# Fitting a minibinder to a dATP pyrophosphohydrolase

A phenylalanine on a β-strand, the first of three aromatic residues in a row, marks this site on a dATP pyrophosphohydrolase from Rhodospirillales. The binder is a 76-residue, three-helix protein. All structures and binding outcomes here are computed predictions, not measurements.

Target sequence: MSARYGEIPLRCRAVAAALIAGSGNEAGLLVLRRVGPVAGGAWGIVTGSIEPGETAPQAIRREIREETGLEIGRLYTSGLTESFYFGPDNVIELMPIFVAFVQERREITLDHGSDDFRWCGRDEALTLLHFAGQRRAILDIWHDFVDRGPDPFREVV

Starting binder: MSEEERKKLEKEAKELEEQMFWYQYALNNGVPEGVYEVMTGLSAEGLSREEAARELQEMLEELVRRHAEVEEKLAQ

Modelled complex:
Amino acid sequence: MSARYGEIPLRCRAVAAALIAGSGNEAGLLVLRRVGPVAGGAWGIVTGSIEPGETAPQAIRREIREETGLEIGRLYTSGLTESFYFGPDNVIELMPIFVAFVQERREITLDHGSDDFRWCGRDEALTLLHFAGQRRAILDIWHDFVDRGPDPFREVV
Amino acid sequence: MSEEERKKLEKEAKELEEQMFWYQYALNNGVPEGVYEVMTGLSAEGLSREEAARELQEMLEELVRRHAEVEEKLAQ
């Protein structure tokens, strides 16, 4: 078969979630401080790998439980997916971002992946989150889910 | 190789793949201020952004070499 164009694959093996407690001016975003071989101390939103047989919502619900001890109810699509070129395998990595709400600023039971947490307002989150993609995502998420409140049609199962 | 040894190598490969993922992610985000320090645990004082990116790229290349070694063992 001949093709006019070359192609590279897309791969989605990771998911992320913004967890929000409270509403309006009292809203907080959960940020976690990572541990492990990728330099400890990096602050970020919940992320994790998709395990064999999981849908993306199943993966992010499992990651939230494992990393924070929280059980969440409704899960929403943010409408955002981070993407980047992954040179070693010559693929585009995709990481969809979800949004979930929890009761206000509850205590977190951290697992082995994180050693600290903070509930942040928008501006504090923007100073703590080291990765530009997460900062950009939080701007849209804050507008759509905190300033406006979630649209029910964005819910995923 | 033993089943226990294979499982250890598979766990190591997965951990390297996760590290490679996040290093590449950081590089593609332009290595914004603070990222070098949190990724490496080293001070970025005196490094330009270009120098920090070069060092992160070299670390990614080392992770790729280590991953290839683990995969070679798994293929035996």

That phenylalanine is the target's F84, and the binder's first helix lies across it. Each mutant is built from and compared with the parent sequence, meaning the best design so far. Substitutions always refer to the binder.

## 1. Y25F/G34A/M39L

What does Y25F/G34A/M39L do to the starting design? Computed binding goes down sharply. On the binder's first helix, Y25 hydrogen-bonds to the target's E82; phenylalanine keeps the neighbouring contacts but has no hydroxyl for that bond. On the second helix, L39 trades methionine's contact with target F131 for target V38, and A34 makes no lasting contact. Either loss could matter, and this mutant cannot separate them.

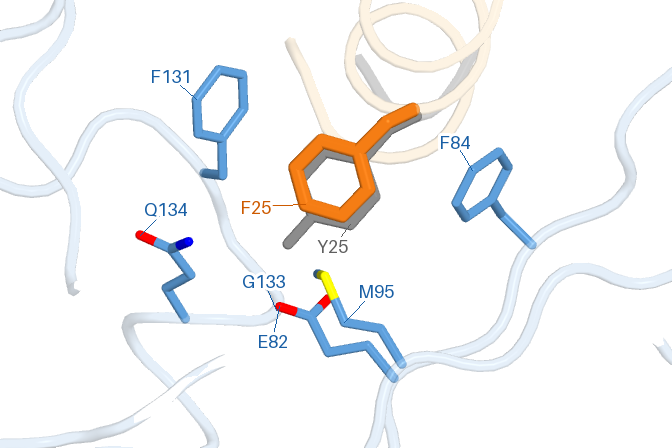
Y25F near E82, F84, M95 and F131, with the old side chain gray, the new one orange and target residues blue. In every panel, a dashed line is a polar contact in that particular model; the description keeps to bonds found in a majority of the models.

## 2. E18L/F21L/L60M

How does the design respond to E18L/F21L/L60M? Computed binding goes down. The binder's F21 rests against target A14, F84 and E93, whereas leucine leaves A14 and touches F86. Position 18 still only grazes target S49, and M60 on the third helix settles against target P88. A smaller side chain may fill the space at 21 less well, though it is not tested alone.

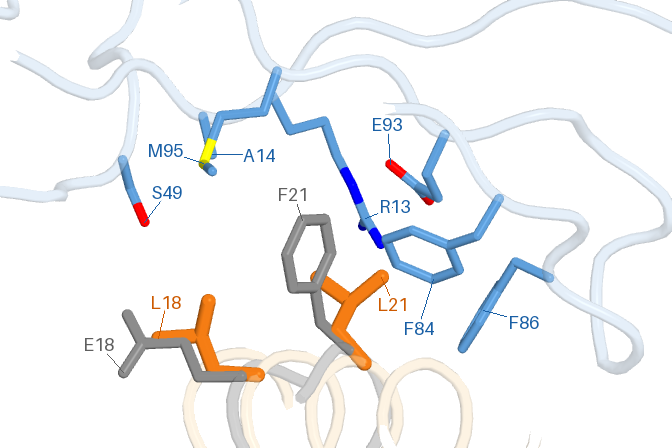
F21L and E18L with target R13, A14, S49, F84, F86 and E93.

## 3. G34Y/V35Q/G41M

Where does G34Y/V35Q/G41M, in the second helix and the loop after it, take the design? It takes computed binding down. Neither Y34 nor M41 holds a contact with the target. The binder's V35 touches both target H130 and F131, but polar glutamine keeps only H130, and binder V38 loses target A42 and H130. The added bulk may unseat this helix.

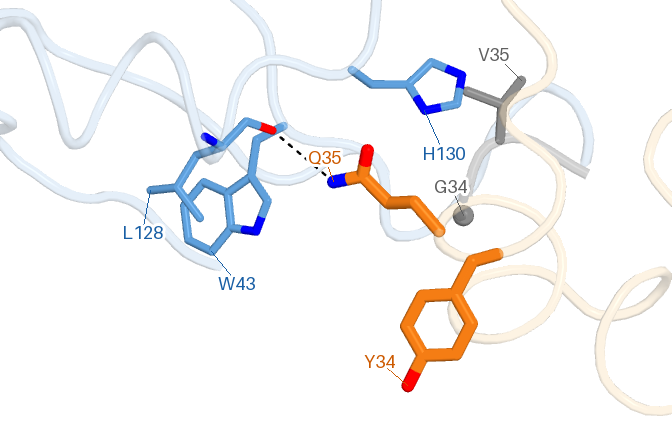
V35Q and G34Y near target W43, L128 and H130, with the old binder laid onto the new pose.

## 4. E33Q

What follows when E33Q removes a negative charge from the second helix? Computed binding stays about level. Glutamate only brushes target H130, and glutamine has no regular partner. Nearby, binder N29 gains a backbone hydrogen bond to target A132 while binder N28 loses its bond to target Y85. The charge seems unimportant, and the parent sequence is kept.

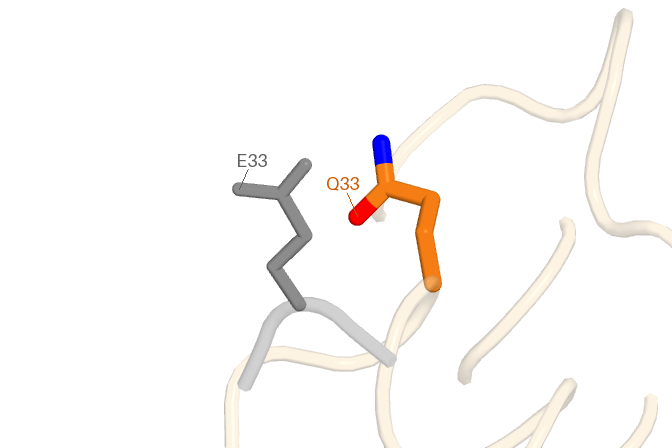
E33Q with the old binder laid onto the new pose and no target residue close enough to draw.

## 5. E17F/Q24N/E37K

How does E17F/Q24N/E37K compare with the parent sequence? Its computed binding goes down. The binder's Q24 lies along target F84 and F86 and hydrogen-bonds to the backbone of G87. Asparagine, one carbon shorter, bonds to the Y85 backbone instead and leaves F84. Binder F17 reaches target R11, R13 and F86, which glutamate scarcely approached, while position 37 stays out of contact. More contact evidently need not mean a better design.

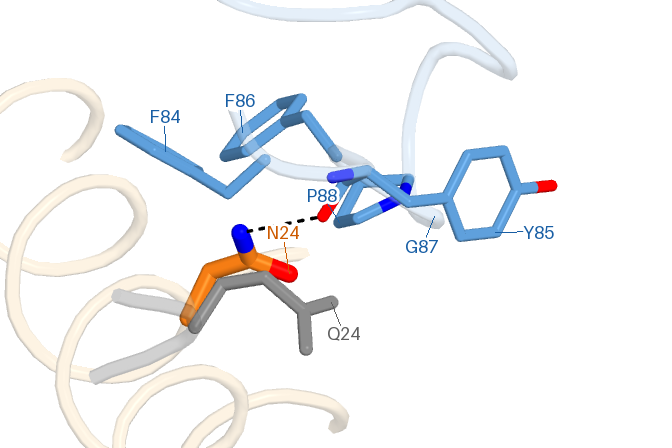
Q24N beside target F84, Y85, F86, G87 and P88.

## 6. W22L

What happens when W22L shrinks a large side chain on the first helix? Computed binding holds roughly steady. Tryptophan touches target V38, T47 and M95, and leucine retains only V38. A new backbone hydrogen bond between binder V38 and target A39 may compensate, or the ring may contribute little here. The starting design remains the parent sequence.

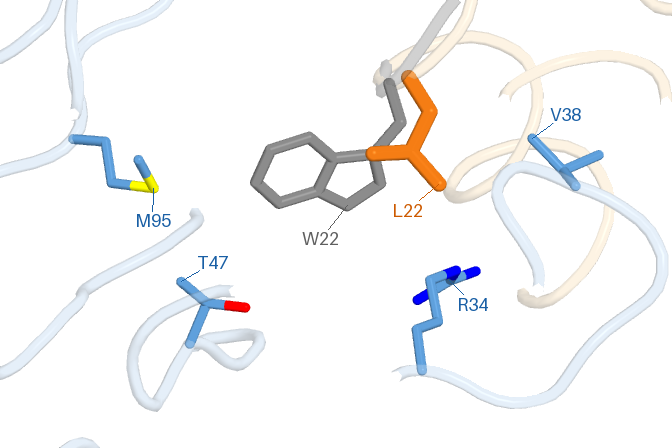
W22L among target R34, V38, T47 and M95.

## 7. E18H/F21K/Q24K

What comes of E18H/F21K/Q24K, all on the first helix? Computed binding goes down steeply, and the mutant cannot be placed reliably on the target, so its contacts are unknown. In the parent sequence, position 18 is peripheral, but 21 and 24 both sit against target F84. Burying two lysine charges on that aromatic surface would plausibly be costly.

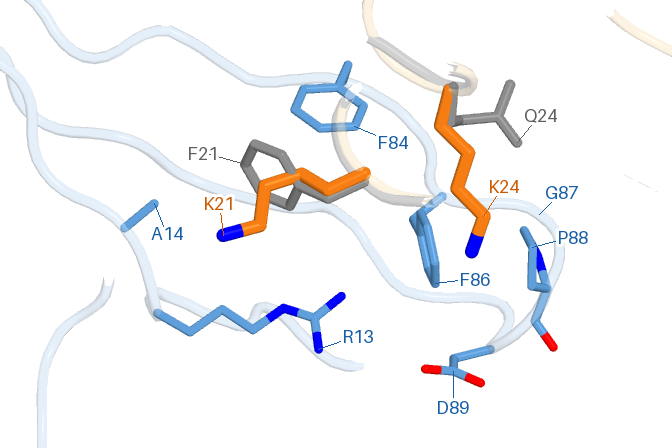
F21K and Q24K laid onto the earlier design's pose, near target A14, F84, F86 and G87.

## 8. F21W/Y23L/N28H

And what of F21W/Y23L/N28H, on the same helix? Computed binding goes up. The binder's W21 keeps phenylalanine's contacts with target A14, F84 and E93, extends to M95, and hydrogen-bonds to E93, which its indole NH makes possible. Binder H28 stays against target F84 but bonds to the backbone of S83, where asparagine used Y85. L23 skims target V38, which tyrosine did not steadily reach.

Tryptophan's mix of broad surface and polar group is an attractive explanation, but the gain belongs to the three substitutions together. All are carried forward in the new parent sequence.

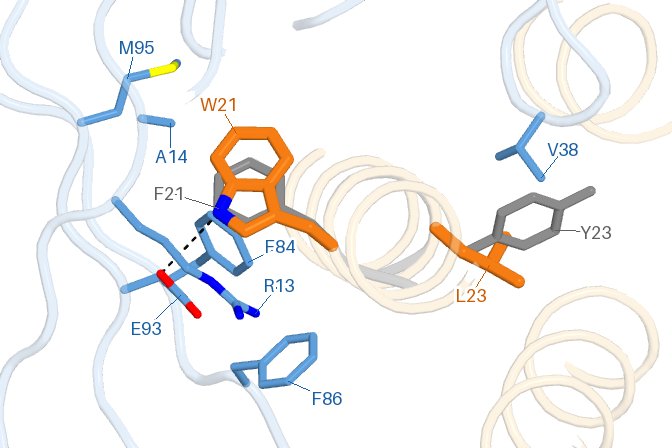
F21W and Y23L with target A14, V38, F84, E93 and M95.

## 9. Y25F

What does Y25F do on its own? Computed binding goes down. The ring still sits among target E82, F84, M95 and F131, and the only contact that disappears is the hydrogen bond to E82. This clean comparison suggests that the carboxylate needs a polar partner when a ring covers it, and that the lost hydroxyl contributed to the first mutant's fall.

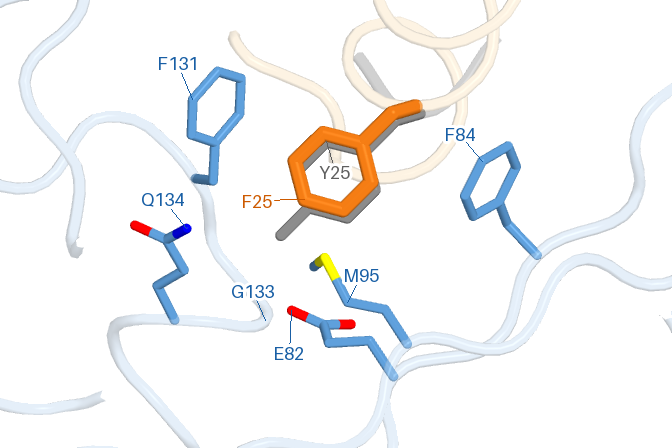
Y25F with target E82, F84, M95 and F131.

## 10. E18A/Y25W/H28F

How does E18A/Y25W/H28F fare? Down goes computed binding. The binder's W25 keeps tyrosine's neighbours and adds target Q134, but makes no hydrogen bond to E82. F28 gives up histidine's bond to target S83 and moves from F84 to Y85, while A18 loses a faint touch on target S49. Binder N29 also loses its bond to target G133. Extra ring surface apparently cannot replace these polar links.

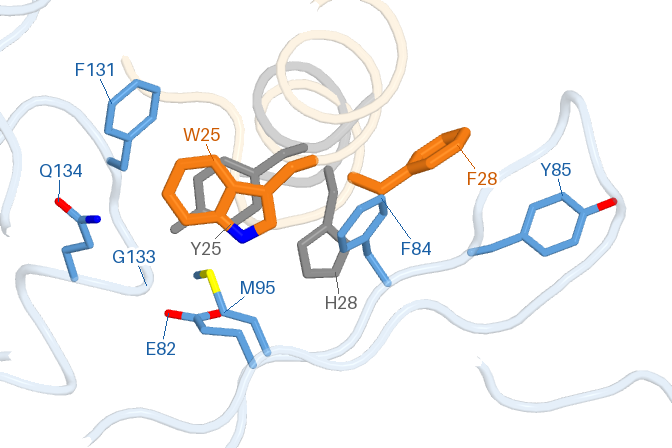
Y25W and H28F with target E82, F84, Y85, F131 and Q134.

## 11. E17F/Q24V/L60F

What is the effect of three hydrophobic substitutions, E17F/Q24V/L60F? They bring computed binding down. Binder F17 again reaches target R11, R13 and F86, and F60 touches target P88 as leucine did. Valine at 24 stays against target F84 and F86 but cannot hydrogen-bond to G87. That loss is a possible cause, although F17 also appeared in an earlier mutant that fell.

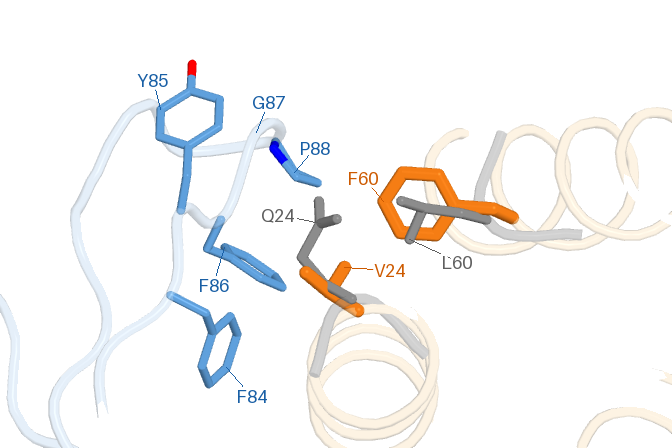
Q24V and L60F beside target F84, F86, G87 and P88.

## 12. L63K

What does L63K, on the third helix, change? Computed binding goes up. Leucine has no persistent target contact, and lysine only just reaches target V38. Elsewhere, binder V38 gains a backbone hydrogen bond to target A39 and binder M39 meets target F131, while a few first-helix contacts lapse. The contacts do not clearly explain the gain, though lysine may suit an exposed position better. K63 joins the parent sequence.

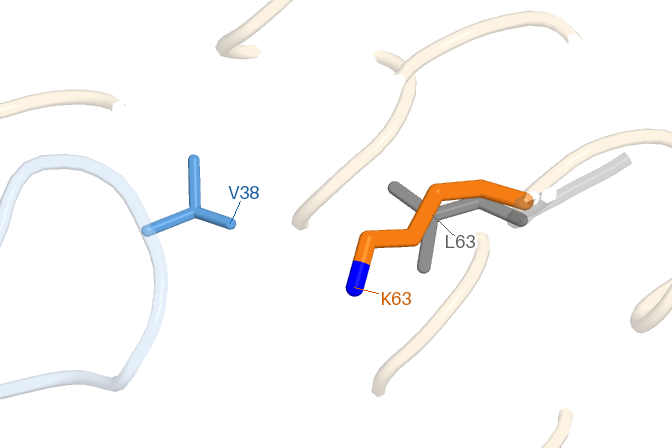
L63K near target V38.

## 13. W21F/H28N/K63L

What if W21F/H28N/K63L restores three starting residues, leaving only L23 changed? Computed binding goes down. The binder's F21 touches target R13 but loses M95 and the hydrogen bond to E93. N28 stays on target F84 without bonding to S83, and L63 drops its light touch on target V38. L23 alone therefore does not sustain the gains, though the restored residues' separate shares are unknown.

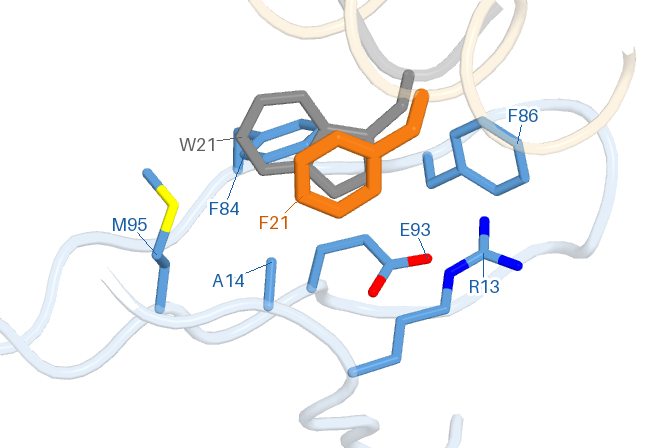
W21F with target R13, A14, F84, E93 and M95.

## 14. W22N/Q24E/K63Q

How does W22N/Q24E/K63Q turn out? Computed binding goes down from that of the parent sequence. The binder's W22 now lies against target R34 and F131, whereas asparagine hardly reaches R34. E24 keeps the hydrogen bond to target G87 but swaps Y85 for P88 and brings a charge to the aromatic surface. Q63 makes no regular contact, and binder H28 loses its bond to target S83. Keeping the G87 bond is not enough to offset these changes.

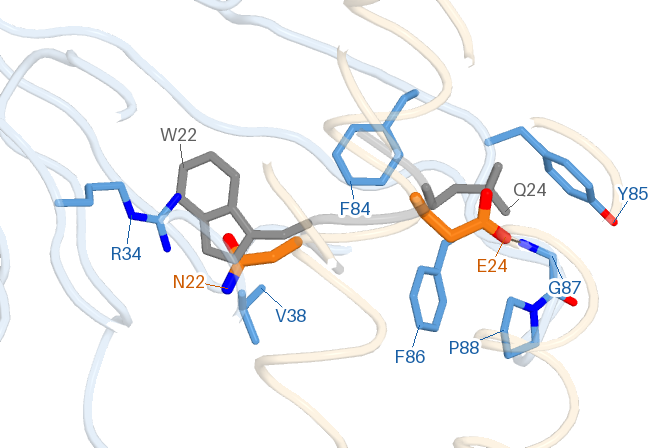
Q24E and W22N with target R34, F84, Y85, F86, G87 and P88.

## 15. Q19M

What does Q19M do beside the target's P37–V38 loop? It sends computed binding down. Glutamine touches target V38, and methionine touches both V38 and P37, with no contact lost. The contacts offer no explanation; a polar side chain may simply be better suited to this edge of the interface.

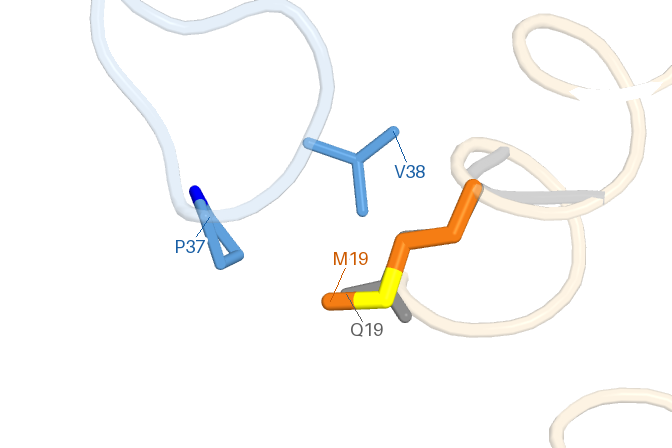
Q19M beside target P37 and V38.

## 16. Q24L/M39L/K63F

Where does Q24L/M39L/K63F leave the design? With computed binding down. The binder's L24 touches target F84, F86 and P88 but loses Y85 and the hydrogen bond to G87. L39 makes a backbone hydrogen bond to target A39, yet gives up methionine's contacts with target V38 and F131. F63 rests more fully on target V38 than lysine does. The losses at 24 and 39 echo earlier mutants, but neither is isolated.

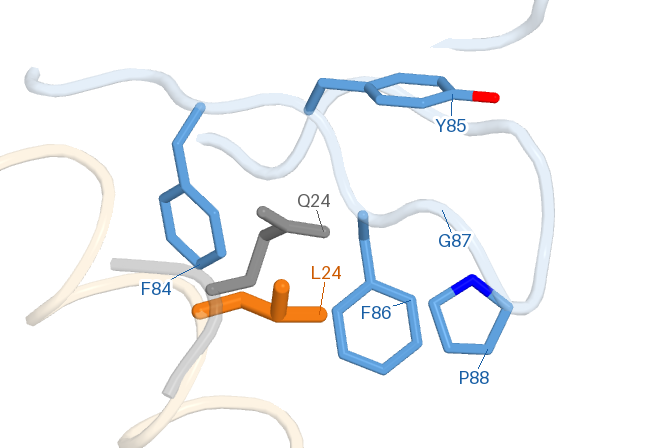
Q24L beside target F84, Y85, F86, G87 and P88.

## 17. Q19V/M20Y/H28A

What results from Q19V/M20Y/H28A? Computed binding goes down by a wide margin. The binder's V19 has only a slight hold on glutamine's partner, target V38. Y20 keeps methionine's contact with target F86 and adds P88. A28 still touches target F84 but cannot supply histidine's hydrogen bond to S83. The second helix also loses its bond to target A39 and its contact with F131, so the cost may be spread across the interface.

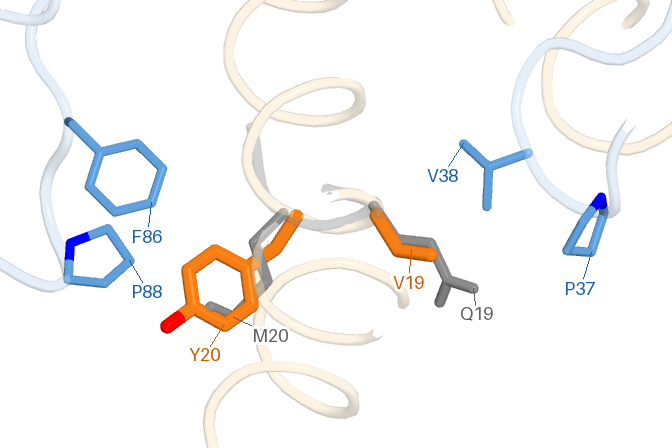
M20Y and Q19V with target P37, V38, F86 and P88.

## What this target favors

The best design overall is mutant 12, which differs from the start by F21W/Y23L/N28H/L63K. Its computed binding is higher than the start's, and its interface is predicted with confidence.

Final binder: MSEEERKKLEKEAKELEEQMWWLQYALHNGVPEGVYEVMTGLSAEGLSREEAARELQEMLEEKVRRHAEVEEKLAQ

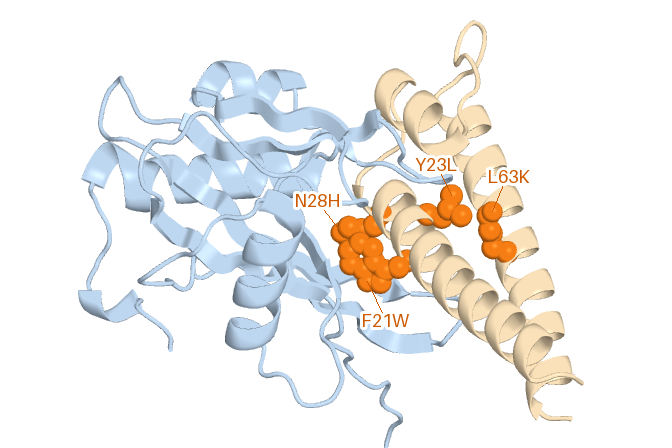
The final complex, with the target pale blue, the binder pale orange and side chains that differ from the start as orange spheres.

The predictions favor side chains that cover the target's F84 while also making a hydrogen bond beside it. Binder positions 21, 24, 25 and 28 do this: tryptophan bonds to target E93, glutamine to the G87 backbone, tyrosine to E82 and histidine to the S83 backbone. The evidence is firmest for the Y25 hydroxyl, because the others were only changed in groups.

Around this core, binder N29 bonds to target G133, and nonpolar M20, V38 and M39 meet target F86, H130 and F131, respectively. Position 22 tolerates leucine as well as tryptophan, at least in the starting design. At the edges, single substitutions favor glutamine over methionine at 19 and lysine over leucine at 63.

The predictions argue against placing charges on the aromatic surface, shrinking position 21, or replacing the core's hydrogen-bonding side chains with ones that lose those bonds. They also give no support to adding hydrophobic bulk at the rim merely to touch more of the target.